# Editing a nanobody against a P-II family nitrogen regulator

The target is a P-II family nitrogen regulator from an Omnitrophica bacterium.

Target sequence: MELLIIILNREDYLQKILSLLVEAGVKGATIINSEGLGHFLAYEVPIFAGLRHLIGERKGANRTILAVIEEEVFSKFKELLHEEEIDFTQSQTGIIVTIPIKEVIKHKP

Starting nanobody, numbered sequentially along the chain: EVQLVESGGGLVQPGGSLRLSCVGSGRGFEDYSVGWYRQAPGQEPEFLARIFVLGFTSYADSVKGRFTISRDLAKSTVYLQMDYLKPEDTAVYYCNARNSALDLEAWGQGTQVTVSS

Every structure and outcome here is a computed prediction, and no binding has been measured.

## The CDR2 loop and its neighbors

The first mutant combines Phe52Lys and Leu54His in the binder's CDR2 with Asp103Gln in CDR3. Its predicted hold on the target is far looser. In the starting design, Phe52 lies against target Ser19, Leu20, Glu23 and Glu84, while Leu54 touches target Val22. Asp103 forms a salt bridge with target Lys76, though it also sits near the like charge of Glu72. The mutant cannot be placed reliably, and no single edit can be blamed. The starting design remains the running best.

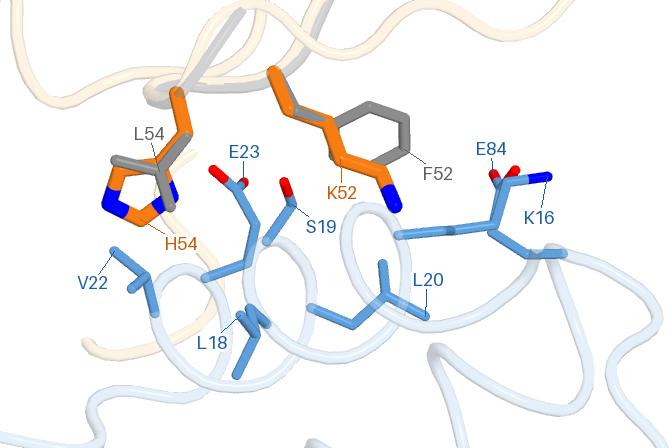
Phe52Lys and Leu54His laid onto the earlier pose, with old side chains gray, new ones orange and target residues, including Leu20, Val22 and Glu23, blue. Only one of the repeated predictions is pictured each time, with dashes for its possible hydrogen bonds; some don't hold up in repeat predictions, and the text doesn't count them.

The next edit is Phe52Asn alone, and its computed effect is strongly unfavorable for binding. A small polar amide replaces the ring that covers target Leu20 and its neighbors. No dependable pose emerges, but a reasonable inference is that asparagine is too short to span the gap between the target helices bearing Glu23 and Glu84.

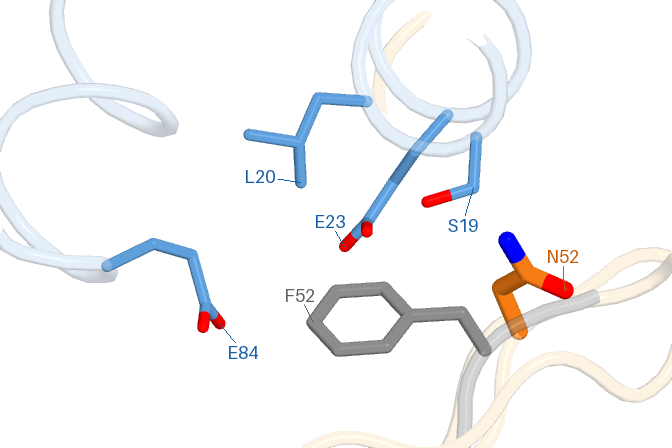
Phe52Asn beside target Ser19, Leu20, Glu23 and Glu84.

Together, Val53Lys, Leu54Phe and Arg98Lys in the binder greatly weaken predicted binding. Beforehand, Val53 makes a backbone hydrogen bond to target Glu23, Leu54 meets target Val22, and Arg98 in CDR3 pairs with target Glu83. The edits enlarge both CDR2 side chains and shorten the CDR3 cation. With the mutant's placement uncertain, contacts cannot show which change matters.

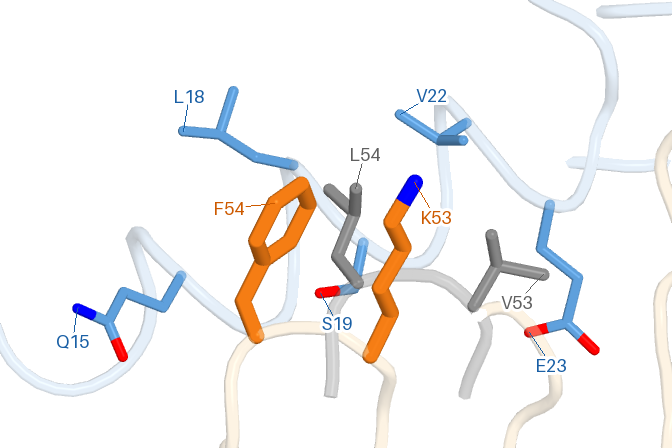
Val53Lys and Leu54Phe near target Leu18, Ser19, Val22 and Glu23.

Ser58Asn is, by prediction, a probable impairment, and a large one. The hydroxyl of Ser58, in CDR2, hydrogen bonds to target Glu84. Asparagine can also donate hydrogen bonds, yet this mutant has no well-defined binding mode. Its amide may have the wrong geometry for the site, although the contacts do not explain so large a loss.

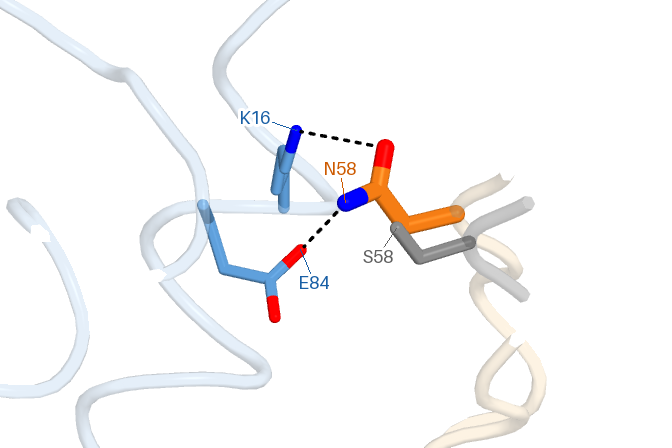
Ser58Asn with target Lys16 and Glu84.

For the Phe52Lys mutant, the modelled strength of binding shrinks sharply. This edit is therefore damaging even without its earlier companions. Lysine might seem a natural partner for target Glu23 and Glu84, but no convincing complex forms. A positive charge on a slender, flexible chain apparently cannot replace the broad contact of the ring.

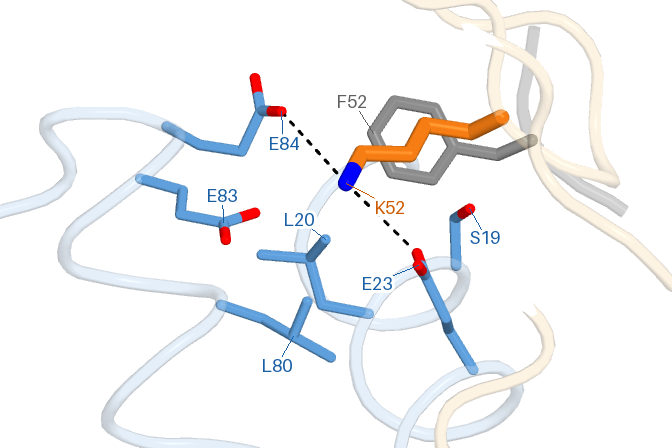
Phe52Lys among target Leu20, Glu23, Glu83 and Glu84.

Consider Phe52Asp, which is predicted to worsen binding greatly. Aspartate gives up the ring's surface and brings a negative charge to a position flanked by target Glu23 and Glu84. Lost packing and repulsion are both plausible causes, though there is no trustworthy pose in which to check them.

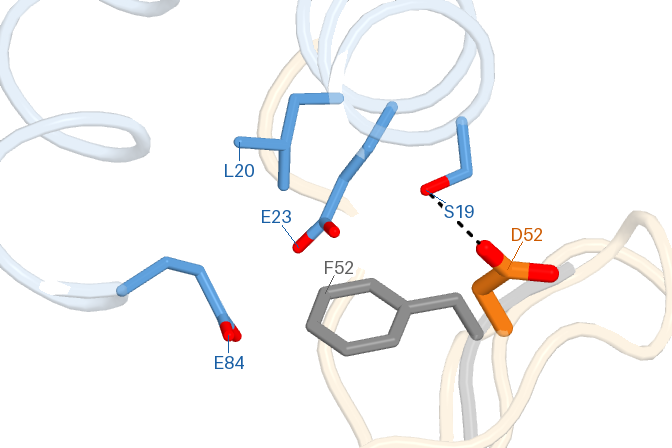
Phe52Asp beside target Ser19, Leu20, Glu23 and Glu84.

The next change combines Val53Asn, Leu54Thr and Arg98Phe, and the expected hold on the target is much looser. Polar side chains replace the hydrophobic pair near target Val22 and Glu23, and phenylalanine cannot reproduce the salt bridge from Arg98 to target Glu83. The new contacts are unresolved, and the effects cannot be separated. None of the edits so far is carried forward.

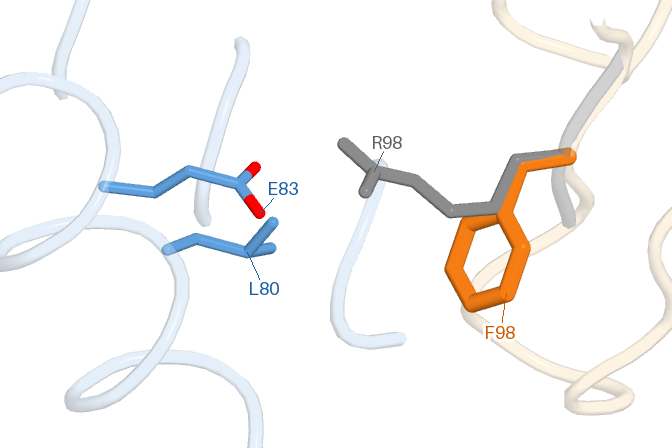
Arg98Phe laid onto the earlier pose, near target Leu80 and Glu83.

## The target's acidic patch

The edit Ser33Arg, in CDR1, has a computed effect favorable for binding. Serine offers a hydrogen bond to target Glu23, whereas arginine lies along that residue and forms salt bridges with both it and Glu84. Nearby, binder Arg50 gains a salt bridge to target Glu84, and Phe52 and Leu54 pick up contacts with target Lys16 and Leu18, respectively. The hydrogen bonds from Ser58 to target Glu84 and from Ala101 to target Lys76 are lost. Better charge pairing seems to outweigh those losses, and this mutant becomes the running best.

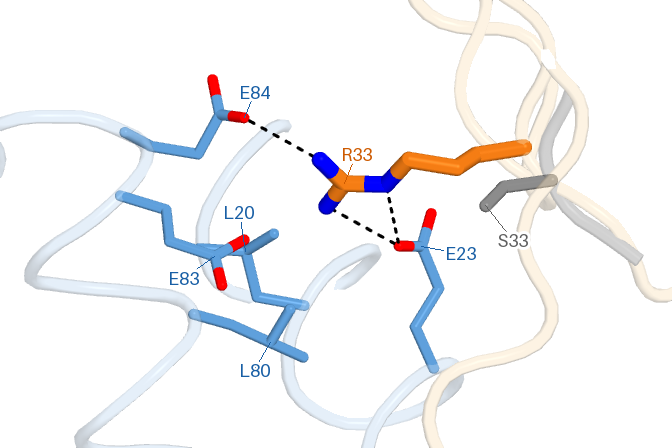
Ser33Arg with target Leu20, Glu23, Leu80, Glu83 and Glu84.

Arg98His in the binder weakens predicted binding. Arg98 reaches from CDR3 to form a salt bridge with target Glu83, but histidine, shorter and mostly uncharged, makes no lasting contact with the target. Binder Arg33 takes up a salt bridge with that glutamate, apparently without making good the loss. Arg98 stays.

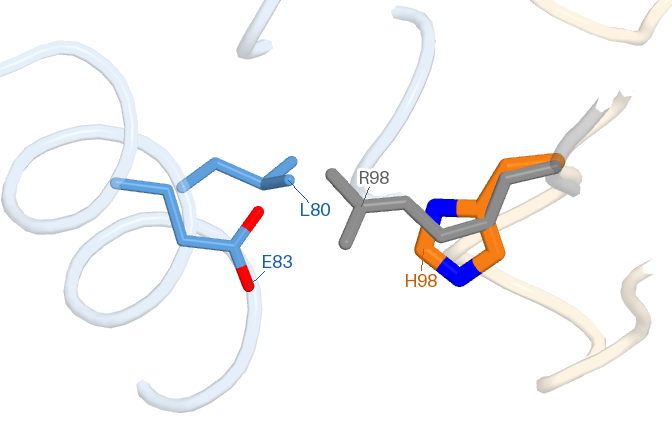
Arg98His near target Leu80 and Glu83.

Phe52Arg is modelled as a probable improvement. Arginine keeps the ring's contacts with target Leu20, Glu23 and Glu84, gives up Lys16 and Ser19, and adds salt bridges to Glu23, Glu83 and Glu84. Binder Arg33 shifts from target Glu23 and Glu84 to Glu83, where binder Arg50 also gains contact and a hydrogen bond to the backbone.

Why does arginine fare so differently from lysine? Its flat guanidinium group may pack somewhat like a ring while engaging several carboxylates. Lysine was tried without Arg33, however, so the comparison is imperfect. The running best now carries Ser33Arg and Phe52Arg.

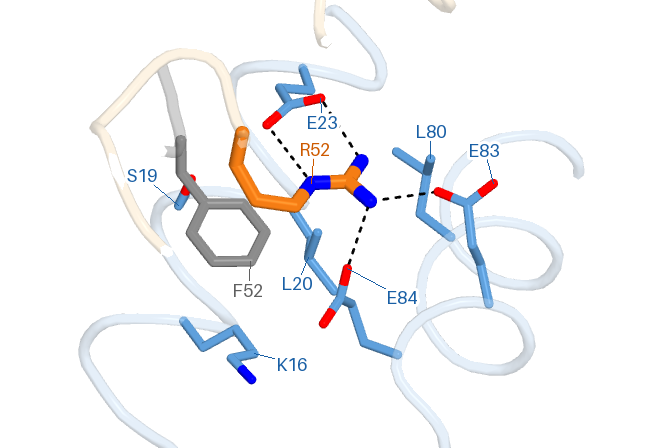
Phe52Arg among target Leu20, Glu23, Glu83 and Glu84.

For the Arg52Gln mutant, the predicted strength of binding shrinks. Glutamine offers only a hydrogen bond to target Glu84 in place of arginine's packing and salt bridges, and binder Arg50 loses its grip on target Glu83. A neutral amide seems to supply neither the surface nor the charge that suits this site, so Arg52 is retained.

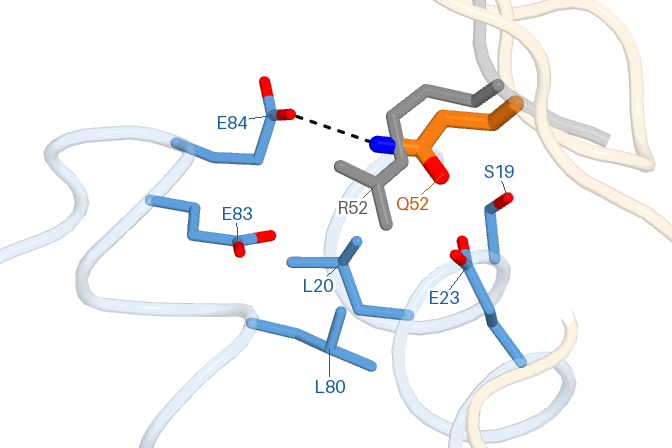
Arg52Gln among target Leu20, Glu23, Glu83 and Glu84.

## The flanking contacts of CDR3 and CDR2

The edit Ser100Tyr, in CDR3, is computed to be unfavorable for binding. In the running best, Ser100 touches target Leu80 and makes a backbone hydrogen bond to Lys76. Tyrosine keeps both, leans on target Glu23 and hydrogen bonds to Glu83. Elsewhere, though, Arg33 loses its salt bridge to target Glu83, and Val53 its backbone hydrogen bond to target Glu23. The large ring may win its contacts at the expense of more useful ones. It is not kept.

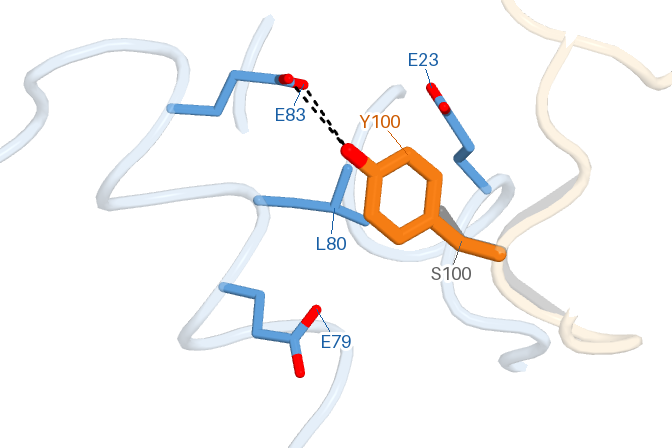
Ser100Tyr with target Glu23, Glu79, Leu80 and Glu83.

With Leu54His, Ser58Asn and Ala101Phe together, the binder's modelled hold is far looser. In the current running best, Leu54 rests against target Ser19, and Ser58 again hydrogen bonds to target Glu84. Ala101 makes backbone hydrogen bonds with target Glu23 and Lys76, an approach so close that it may leave little room for a ring. The mutant has no reliable placement, however, and Ser58Asn was already harmful alone in the starting design, so the loss cannot be assigned to Ala101Phe.

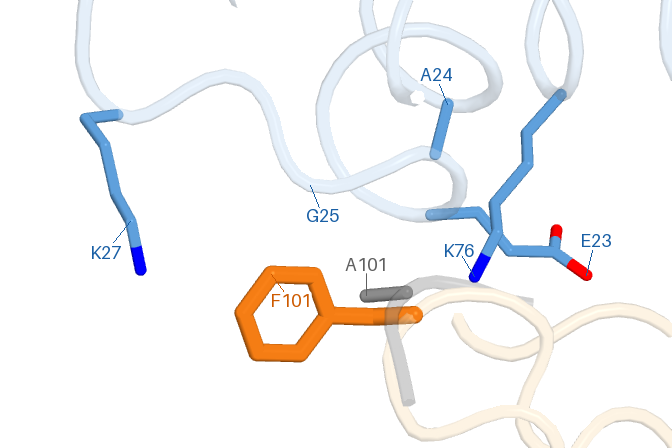
Ala101Phe near target Glu23, Ala24, Gly25 and Lys76.

The edit Leu54Arg has an unfavorable predicted effect on binding. Arginine touches target Ser19 as leucine does, but finds no acidic partner. Binder Arg33 and Arg98 gain salt bridges to target Glu23 and Glu79, respectively, while Val53 loses both its packing and its backbone hydrogen bond at target Glu23. Disturbing this part of CDR2 may cost more than the new ion pairs return. Leu54 stays.

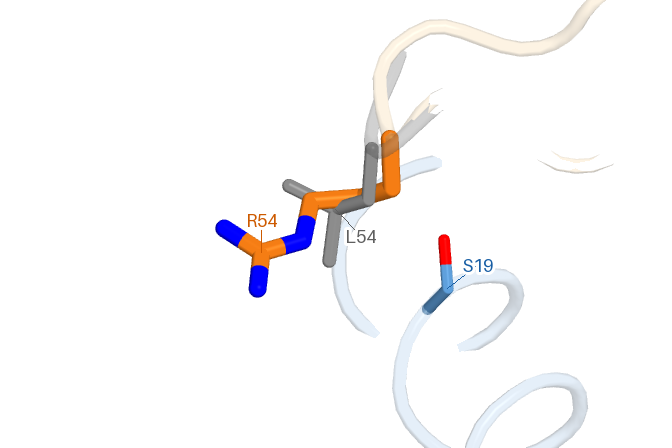
Leu54Arg beside target Ser19.

Val53Tyr in the binder is expected to weaken binding. Valine sits against target Glu23 and makes a backbone hydrogen bond to it, whereas tyrosine contacts target Val22 instead. Binder Ser100 also trades target Leu80 for Glu23. The larger side chain probably prevents the close approach that the backbone bond needs, and Val53 is retained.

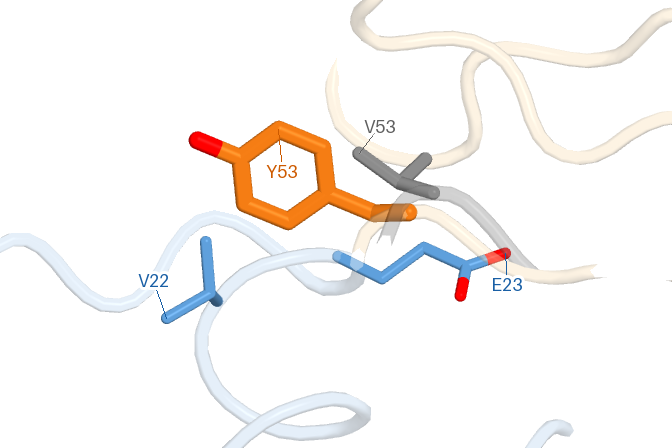
Val53Tyr beside target Val22 and Glu23.

Ser100Asp is a probable impairment in the prediction. Aspartate preserves the backbone hydrogen bond to target Lys76 and the contact with Leu80, but places a negative charge near target Glu23. Binder Arg50 loses its hydrogen bond to the backbone of target Glu83, and Arg52 its packing against target Glu84. Repulsion from the acidic patch is the likely cause, and the running best is unchanged.

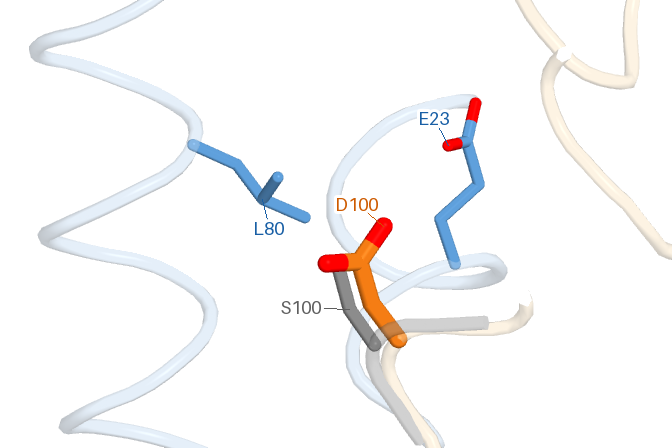
Ser100Asp with target Glu23 and Leu80.

For the mutant combining Arg33Ser, Ser58Leu and Ser100Thr, the computed strength of binding grows. The restored Ser33 hydrogen bonds to target Glu23, replacing arginine's contacts with Glu83. Leu58 exchanges serine's hydrogen bond for packing against target Glu83 and Glu84. Thr100 keeps the backbone bond to target Lys76 and nestles against Glu23 and Lys76 instead of Leu80. Meanwhile, binder Arg98 regains a salt bridge to target Glu83 as binder Arg50 releases it.

Arg52 may make an arginine at position 33 dispensable, and the added nonpolar surface may suit the aliphatic stems of the target's charged side chains. No mutant isolates these edits, so they share the credit, and all enter the running best.

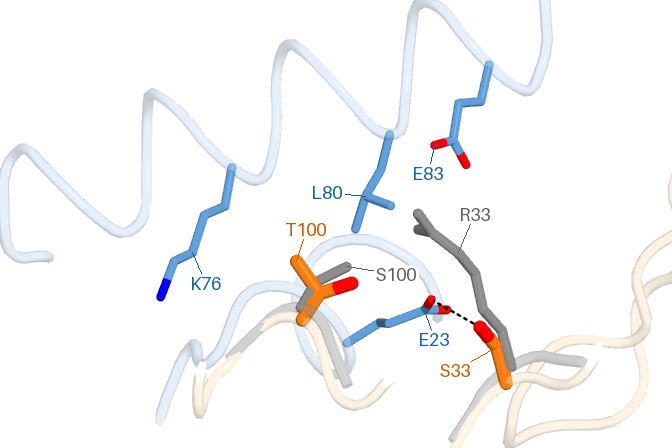
Ser100Thr and Arg33Ser with target Glu23, Lys76, Leu80 and Glu83.

Consider Leu54Lys, which is predicted to worsen binding severely. Leucine lies against target Ser19, and with lysine there the binder has no credible docked position. Together with Leu54Arg, this suggests that a long cation is a poor substitute for leucine here, though the contacts do not explain the size of the loss. The edit is dropped.

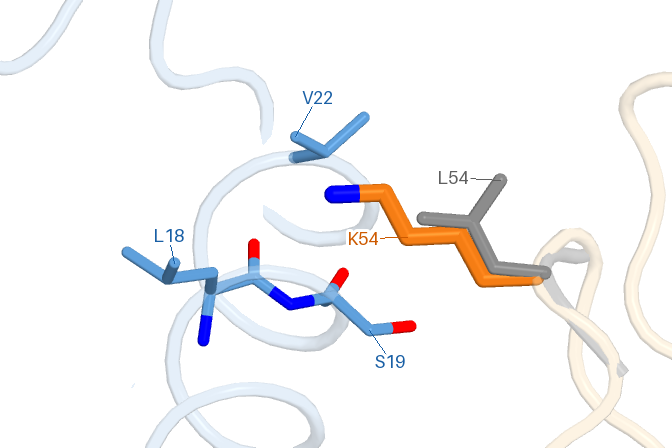
Leu54Lys laid onto the earlier pose, near target Leu18, Ser19 and Val22.

## The interface as a whole

The best design overall carries Phe52Arg, Ser58Leu and Ser100Thr, with position 33 back at serine. It is predicted to bind far better than the starting design, and its modelled interface is moderately confident.

Final sequence: EVQLVESGGGLVQPGGSLRLSCVGSGRGFEDYSVGWYRQAPGQEPEFLARIRVLGFTLYADSVKGRFTISRDLAKSTVYLQMDYLKPEDTAVYYCNARNTALDLEAWGQGTQVTVSS

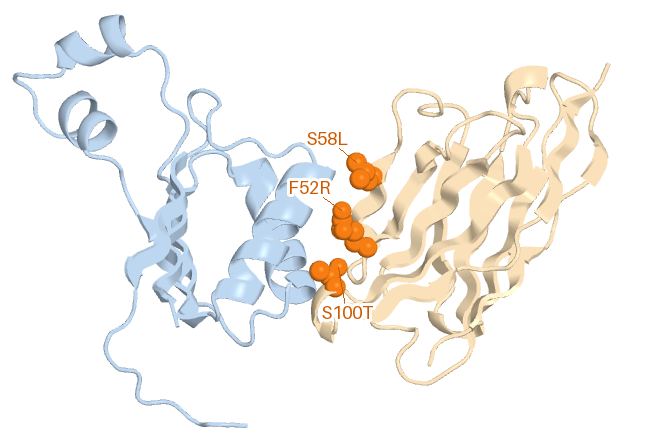
The final complex, with the target pale blue, the binder pale orange and side chains that differ from the start as orange spheres.

The predictions favor a binder that meets target Glu23, Glu83 and Glu84 with well-placed arginines. Binder Arg52 is central, combining salt bridges with packing against target Leu20, and Arg98 supports it at target Glu83. Arginine at position 33 helps alongside Phe52, but serine serves in the final combination.

Around this center, the predictions favor hydrophobic CDR2 side chains: a compact Val53, Leu54 against target Ser19, and Leu58 against target Glu83 and Glu84. Phe56, never varied, covers target Gln15, Lys16 and Ser19. In CDR3, the small, neutral Thr100 and Ala101 keep backbone hydrogen bonds to target Lys76, and Asp103 pairs with its charge. The support for Leu58 and Thr100 comes only from a combined mutant.

The predictions disfavor lysine, aspartate or an amide at binder position 52, a cation at 54, asparagine at 58, histidine at 98 and an acid at 100. They also disfavor bulky rings at 53 and 100, and possibly at 101, where the binder's backbone lies close to the target.